# A nanobody against L-threonylcarbamoyladenylate synthase

The target was L-threonylcarbamoyladenylate synthase, a tRNA-modification enzyme, from an unclassified Diapherotrites archaeon. Its site combined helices and loops, with hydrophobic side chains bordered by lysines. All structures and outcomes here were predicted by computer, not measured in an assay.

Target sequence: MNVGIKTAVFVLKKNGVIVYPTETSYGIGCKISDIKSIKRIREIKQDRKKPFVILVSSKEMAQKFAEINPEAEKLLEEFKGNLTLIVPKKTRGTELIPKEVSEKTIALRISSNEIANSIVETIGEPIISTSANLSGKKPIYSFKEAVKILGKKVDFIFDAKTLAENEPSTIYDVQEKKIVRKGKTTLKEIETFRKSFIKKMAKK

Starting nanobody: QVQLQESGGGLVQPGGSLRLSCAASGTDLSEFPKGWYRQAPGKERELVASILPTGRILYAESVEGRFTISRDNVKNTLYLQMNSLKPEDTAMYYCRDQFTGSWGQGTQVTVSS

This is the structural model for those sequences.
């Protein structure tokens, strides 16, 4: 395992805040179980209103922490990295998402970035994902810029050099069947996939 | 160009002490995470102690209470004071910051009766 991934995991286990690469830009994160760090990230971002997205490593992890129906499960897998789903939180069990993240629904994505996915898989719980930029600024795509802006505010910054500049993920509300944030995956693509899925399930 | 040179290793008896030094050039020790890593024979490198940009100090559980990381900004030097050394602490020790792309030679610590 990469020493950078080991260091990120070590810092997260010690209830720290990391900056790490994602498929779109550098993100800031902590374990969802780390309430103090969640509040710390909101202070760093200076934005108390935006909902957090959580990264999961797999559909299995998503199912442990949220209410994922078969259609949502397939959407997450088909469009991973490019599609964030808003789904209901679980109301029972031991893997509950704290209210500090969200109240009734949660926005989650399976990361397509190998480094981010490895960190989440190794930690064994979802991590918070929000863009590393300060509120109202451009996304951060370079390690050097991340260090300049956040180097004294976070506990570790993963050196993934300079990332390709990609569009953010589309945020789609599964229950309301609408796009909340436009991204690379279009509503037409989502609806086309859903129609194909419904036909497939009807023939079973 | 960032350069970090480790020194201060050696052979010591169990219960003994060593102080490792990391002389830095091309970097300000106060600006980025700095840490000590170690690699024991047959094992992967692991973080032992780190001073974070926030001033927070982290230790691996195996060394907490026995090791102390510190820095001297005048000498631009990072230290690892290792007390109550155990045979399990035998390893090659490295200092590193986030800009260092490759590992240096390190400094060997051997704890043997």
């Amino acid at each position: 395992m990469n020493v950078g991934i080991k260091t990120a995991v070590f810092v997260l286990k010690k209830n720290g805040v990391i900056v790490y690469p994602t498929e779109t830009s550098y993100g800031i994160g902590c374990k969802i179980s780390d309430i103090k760090s969640i509040k710390r990230i909101r202070e760093i971002k200076q934005d108390r209103k935006k909902p957090f997205v959580i990264l999961v490593s797999s559909k299995e992890m998503a199912q442990k922490f949220a209410e994922i129906n078969p259609e949502a499960e397939k959407l997450l897998e088909e469009f991973k990295g490019n599609l964030t789903l808003i789904v209901p939180k679980k109301t029972r069990g031991t893997e509950l998402i704290p209210k500090e993240v969200s109240e009734k629904t949660i926005a989650l994505r399976i990361s397509s970035n190998e480094i981010a996915n490895s960190i989440v898989e190794t930690i064994g719980e979802p991590i918070i994902s929000t863009s590393a930029n300060l509120s109202g600024k451009k996304p951060i795509y370079s390690f050097k810029e991340a260090v300049k802006i956040l180097g004294k505010k976070v506990d570790f910054i993963f050196d993934a050099k300079t990332l390709a500049e990609n569009e953010p993920s589309t945020i789609y509300d599964v229950q309301e069947k609408k796009i909340v944030r436009k991204g690379k995956t279009t509503l037409k693509e989502i609806e086309t996939f859903r129609k194909s899925f419904i036909k497939k399930m009807a023939k079973k | 160009q960032v350069q970090l040179q480790e020194s201060g290793g050696g052979l010591v008896q169990p219960g003994g002490s060593l102080r490792l030094s990391c002389a830095a050039s091309g970097t300000d020790l106060s600006e980025f995470p700095k840490g000590w890593y170690r690699q024991a024979p047959g094992k992967e490198r692991e973080l032992v102690a780190s001073i974070l940009p926030t001033g927070r100090i982290l230790y691996a559980e195996s060394v907490e209470g026995r090791f102390t990381i510190s820095r001297d900004n005048v000498k631009n030097t990072l230290y690892l004071q290792m007390n109550s050394l155990k045979p399990e602490d035998t390893a090659m020790y490295y200092c590193r910051d986030q800009f260092t792309g490759s590992w240096g030679q390190g400094t060997q610590v051997t704890v043997s009766s």

Numbering runs sequentially along each chain, not by an antibody scheme. The starting nanobody, the first working design, set its framework against the target's N-terminal helix and its three binding loops (CDRs) mainly against residues 143–157. Every substitution was made in the nanobody.

## The rim and the three loops

The first variant combined Tyr59→Arg and Arg96→His. Tyr59's backbone had hydrogen-bonded to target Lys14, while Arg96 had grazed target Val3. The pair was predicted to be harmless but no improvement, and was not kept. Arg59 only brushed target Phe10 and Lys14, and His96 made no lasting contact, suggesting that both positions were peripheral.

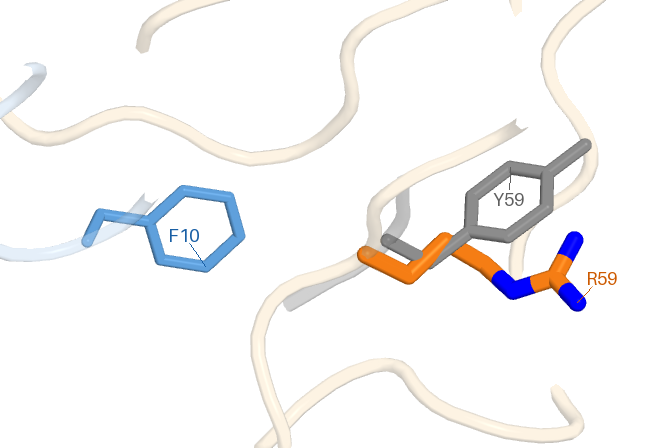
Tyr59→Arg near target Phe10, with the old side chain gray, the new one orange and the target blue. Throughout, dashed lines are the polar contacts of just the one model drawn; the text follows the consensus of the predictions, so the two can differ.

Next came Pro33→Tyr, Pro53→Gly and Gln98→Thr. On the target, Pro33 had skimmed Asp155, Pro53 had rested against Gly151 and Lys152, and Gln98 had touched Phe156 and hydrogen-bonded to Ile157's backbone. This variant outperformed in silico and became the working design. Tyr33 reached target Thr7 and Phe156, while Gly53 and Thr98 made only light contacts. Nanobody Thr54 gained a hydrogen bond to target Asp155. Removing two prolines may have let the loops settle closer, though no substitution was isolated.

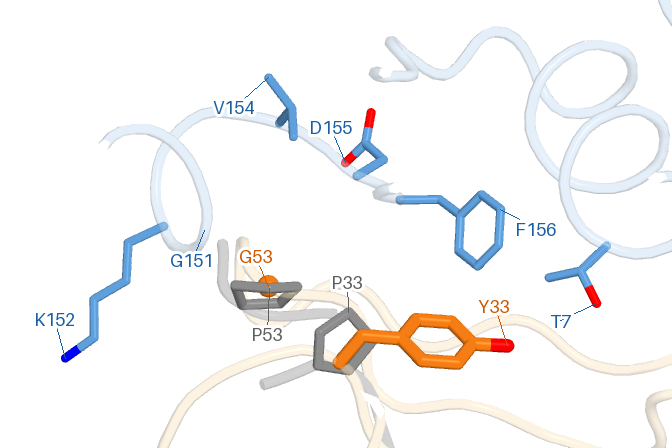
Pro53→Gly and Pro33→Tyr with target Thr7, Gly151, Lys152, Asp155 and Phe156.

## CDR2 and its neighbors around Asp155

Asp28→Ser altered a residue with no consistent target contact. It came with Thr54→Trp, where threonine had touched target Lys153 and Val154 and bonded to Asp155. The result was a predicted loss. No reliable binding arrangement emerged, so contacts could not explain it.

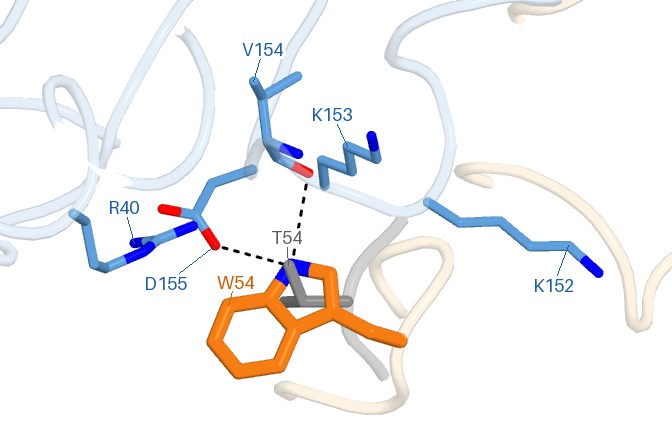
Thr54→Trp with target Arg40 and residues 152–155.

Leu52→Glu and Phe99→Leu replaced residues lying against target Asp155 and Val147, respectively. Together they were predicted to destabilize the complex severely. The model could not place the nanobody with confidence, but a glutamate beside the target's aspartate would plausibly be repelled.

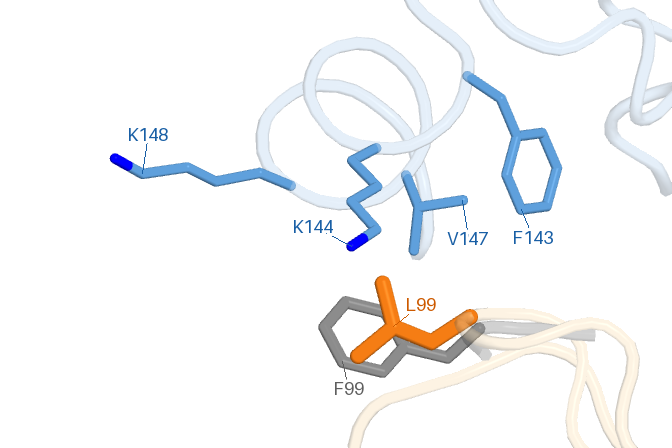
Phe99→Leu with target Phe143, Val147 and Lys148.

Tyr33→Arg removed the ring touching target Thr7 and Phe156, and Leu58→Thr shortened a side chain covering target Phe10, Val11 and Lys14. This combination underperformed in silico. The nanobody bound differently in the model, with Arg33 hydrogen-bonding to the backbone of target Glu77 and Glu78 and Thr58 disengaged. Losing two nonpolar contacts probably weakened the original arrangement.

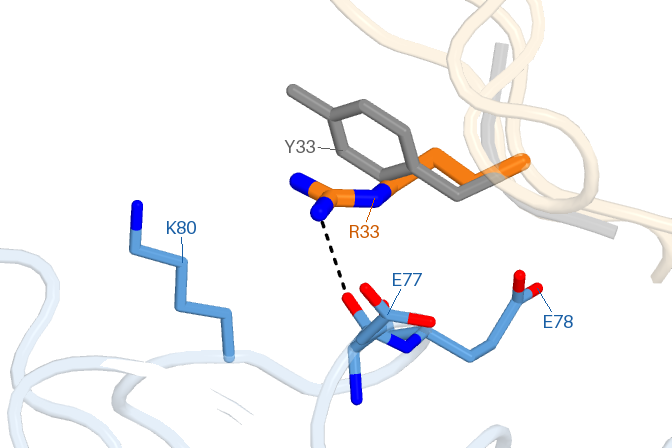
Tyr33→Arg near target Glu77, Glu78 and Lys80, with the old binder laid onto the new pose.

Another variant paired Tyr33→Ile, at the contact with target Thr7 and Phe156, with Thr54→Val, at the hydrogen bond to target Asp155. It was expected to hurt badly, and its placement was uncertain. Valine resembles threonine but lacks the hydroxyl, and isoleucine lacks tyrosine's reach. Either difference could have mattered.

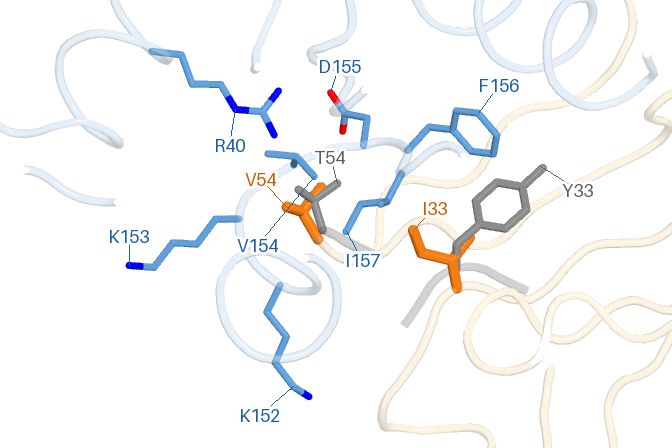
Thr54→Val and Tyr33→Ile with target Arg40, Val154, Asp155 and Phe156.

Arg56→Gln changed a residue hydrogen-bonded to target Lys14's backbone, alongside Phe99→Ile at the contact with target Val147. A large predicted loss followed, with no dependable model of the complex. The shorter, neutral glutamine may have missed that backbone, or the branched isoleucine may have fitted poorly.

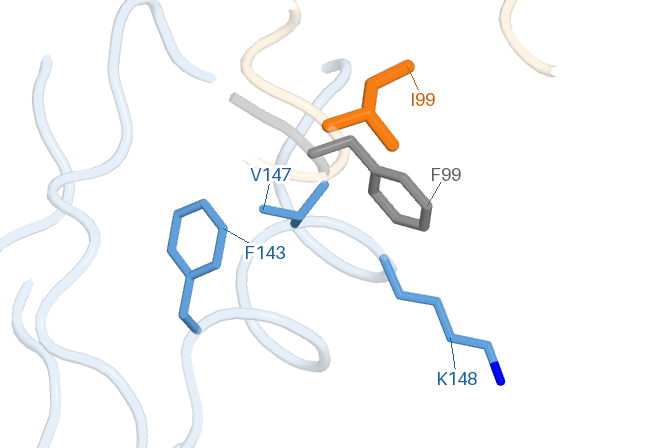
Phe99→Ile with target Phe143, Val147 and Lys148.

Leu52→Glu, at the contact with target Asp155, was then combined with Tyr59→Phe, where tyrosine had only grazed target Phe10 and Lys14. The pair was predicted to be very harmful, and the geometry was unresolved. Two large losses now shared Glu52, which strengthened the case for charge repulsion.

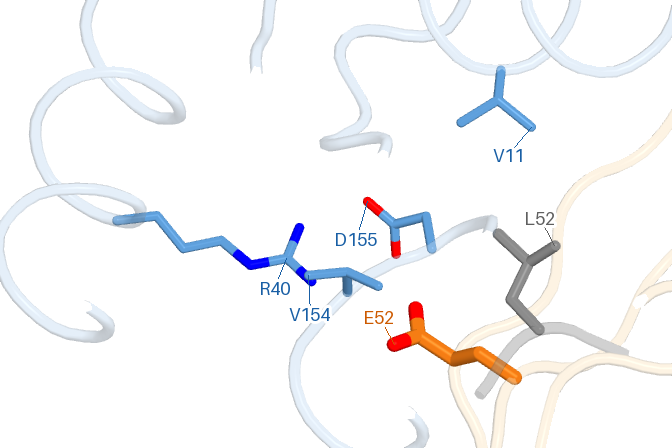
Leu52→Glu with target Val11, Arg40, Val154 and Asp155.

Leu52→Ala and Phe99→Leu trimmed the side chains touching target Asp155 and Val147. This was predicted to be helpful, and both were carried forward. Ala52 and Leu99 kept those contacts, although nanobody Thr54 lost its hydrogen bond. Leu99 had also accompanied Glu52, so the contrast pointed to position 52, where a small neutral residue apparently suited the nearby aspartate far better than an acid.

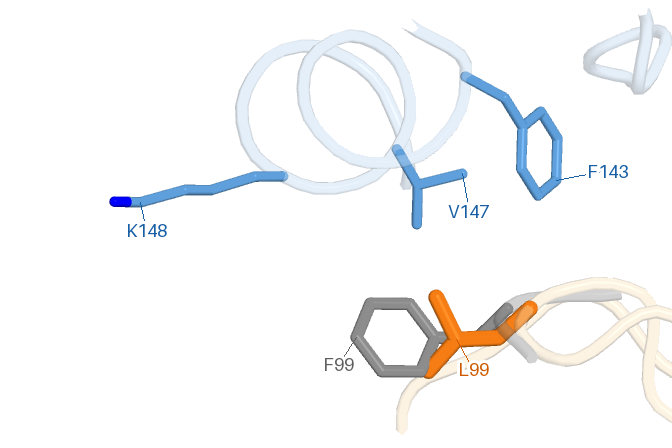
Phe99→Leu with target Phe143, Val147 and Lys148.

## CDR1 and CDR2 along the lysine-rich loop

Phe32→Ile replaced a ring lying against target Phe143 and Val147, while Thr54→Asp changed the residue beside target Lys153 and Val154. The variant underperformed sharply in silico and gave no trustworthy binding mode. Lost aromatic packing and a new negative charge near target Asp155 were both plausible causes.

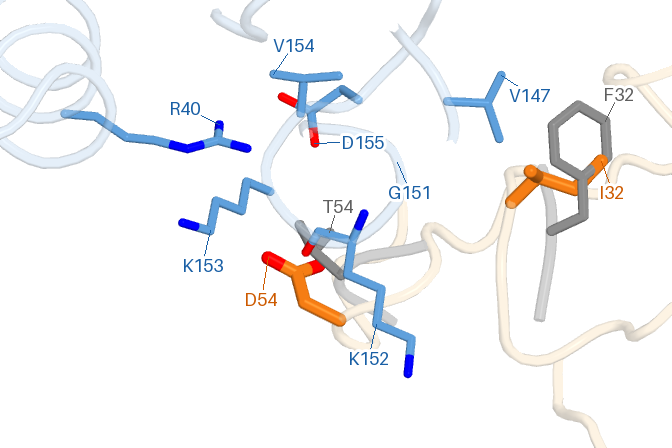
Thr54→Asp and Phe32→Ile with target Arg40, Val147 and residues 151–155.

Ser30→Asp, at a position without stable target contact, was paired with Thr54→Trp, where threonine still touched target Lys153 and Val154. This brought a large predicted gain and became the working design. Trp54 lay against target Arg40, Val154 and Asp155, hydrogen-bonding to the last. Asp30 stayed free, but neighboring Glu31 formed a salt bridge with target Lys152, and nanobody Arg56 no longer crowded the like-charged target Arg40.

Tryptophan's broad ring and NH group suit such a surface. However, it had appeared in an earlier predicted loss, so any benefit probably depended on context, perhaps the room left by Ala52 or the charge of Asp30.

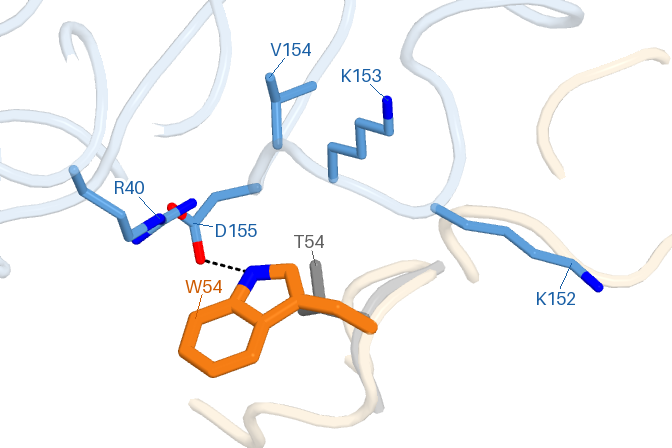
Thr54→Trp with target Arg40 and residues 152–155.

Glu31→Asp shortened the salt-bridge partner of target Lys152, and Gly53→Ser added a side chain where glycine had skimmed target Gly151, Lys152 and Val154. These modest changes were predicted to destabilize the complex greatly. The nanobody's position was uncertain, but aspartate may have been too short or serine too restrictive for the loop.

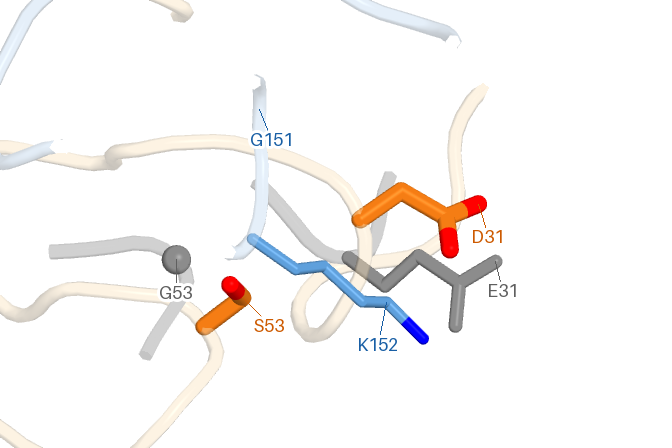
Glu31→Asp and Gly53→Ser near target Gly151 and Lys152, with the variant laid onto the earlier design's pose.

Arg56→Gly removed a side chain that bonded to the backbone of target Lys14 and Asn15 and now formed a salt bridge with Asp155. With it came Leu99→Met, where leucine had brushed target Phe143 and Val147. The pair was expected to hurt considerably, and no convincing complex was found. Arginine's link between two target segments seemed the likelier loss.

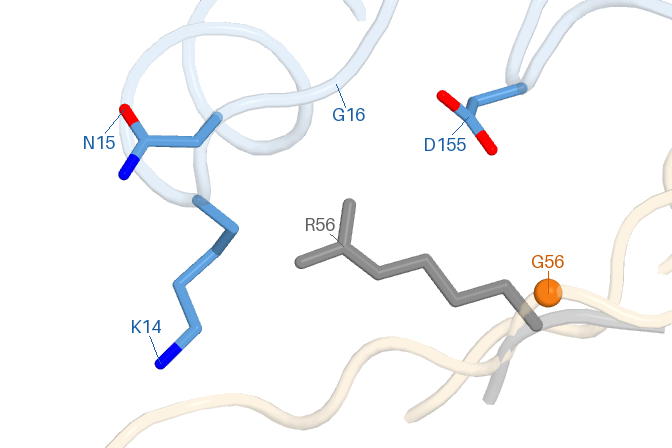
Arg56→Gly with target Lys14, Asn15, Gly16 and Asp155.

Glu31→Gln, Gly53→Trp and Trp54→Met were tried together. On the target, Glu31 had paired with Lys152, Gly53 had grazed the same loop, and Trp54 had covered Arg40, Val154 and Asp155. The predicted loss was large. Gln31 let go, Trp53 met target Gly151 and Lys152, and Met54 reached only Lys152. The relocated ring apparently could not replace the lost salt bridge and hydrogen bond.

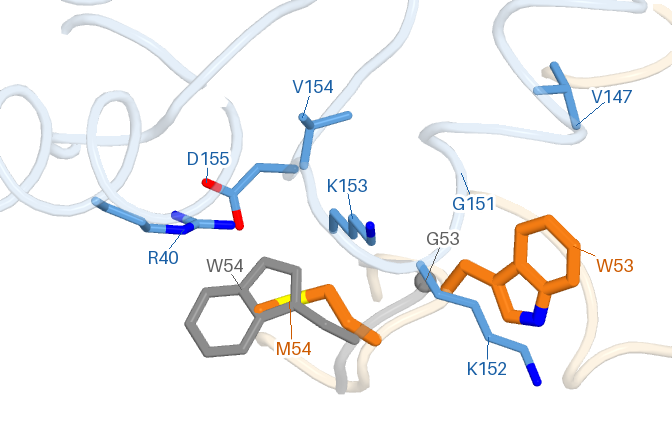
Trp54→Met and Gly53→Trp with target Arg40 and residues 151–155.

Tyr33→Phe, Trp54→Thr and Leu58→Phe altered the contacts with target Phe156, the Arg40–Asp155 patch, and Phe10, Val11 and Lys14, respectively. The trio was predicted to be strongly harmful. Both phenylalanines found packing partners, and Thr54 bonded to target Asp155. However, nanobody Glu31 and Phe32 left target Lys152, and Arg56 again approached target Arg40, as it had with Met54. Trp54 may therefore have organized its neighbors.

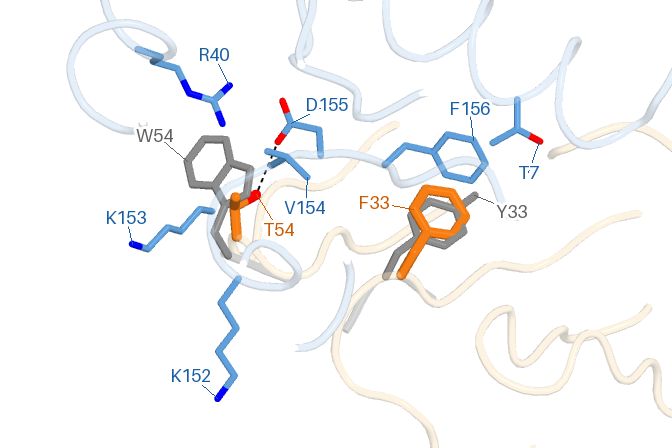
Trp54→Thr and Tyr33→Phe with target Thr7, Arg40, Val154, Asp155 and Phe156.

## The whole interface

The best design arose from Ser30→Asp and Thr54→Trp, and also carried Tyr33, Ala52, Gly53, Thr98 and Leu99. It far outperformed the starting nanobody in silico, with a confidently modelled interface.

Final sequence: QVQLQESGGGLVQPGGSLRLSCAASGTDLDEFYKGWYRQAPGKERELVASIAGWGRILYAESVEGRFTISRDNVKNTLYLQMNSLKPEDTAMYYCRDTLTGSWGQGTQVTVSS

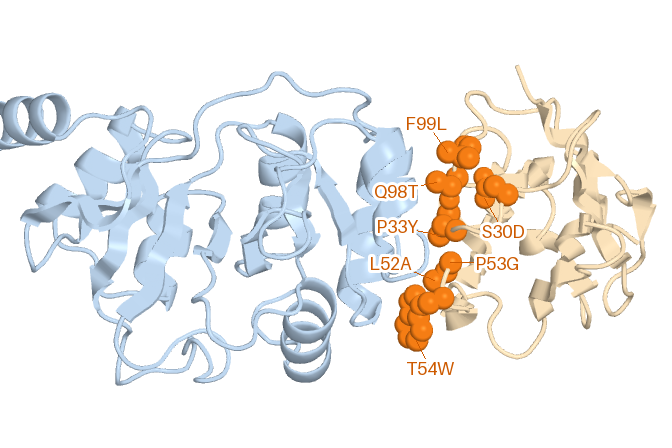
The final complex, with the target pale blue, the nanobody pale orange and side chains differing from the start as orange spheres.

Because substitutions came in groups, the preferences remained inferences. At the target's N-terminal helix, the predictions favored nonpolar cover of Val3, Phe10 and Val11 by nanobody Tyr37, Trp103, Leu47 and Leu58, with Glu44 pairing with target Lys6. Of these nanobody residues, only Leu58 was varied. Nearby, they favored aromatic Phe32 and Tyr33 against target Val147 and Phe156, and compact Thr98 beside target Phe143.

Around target Lys152 and Asp155, the predictions favored a long acid at nanobody position 31, a small neutral residue at 52, glycine at 53, tryptophan at 54 in this setting, and arginine at 56. They argued against acids at 52 or 54, against losing the rings at 32 and 33, and against shortening Glu31 or Arg56.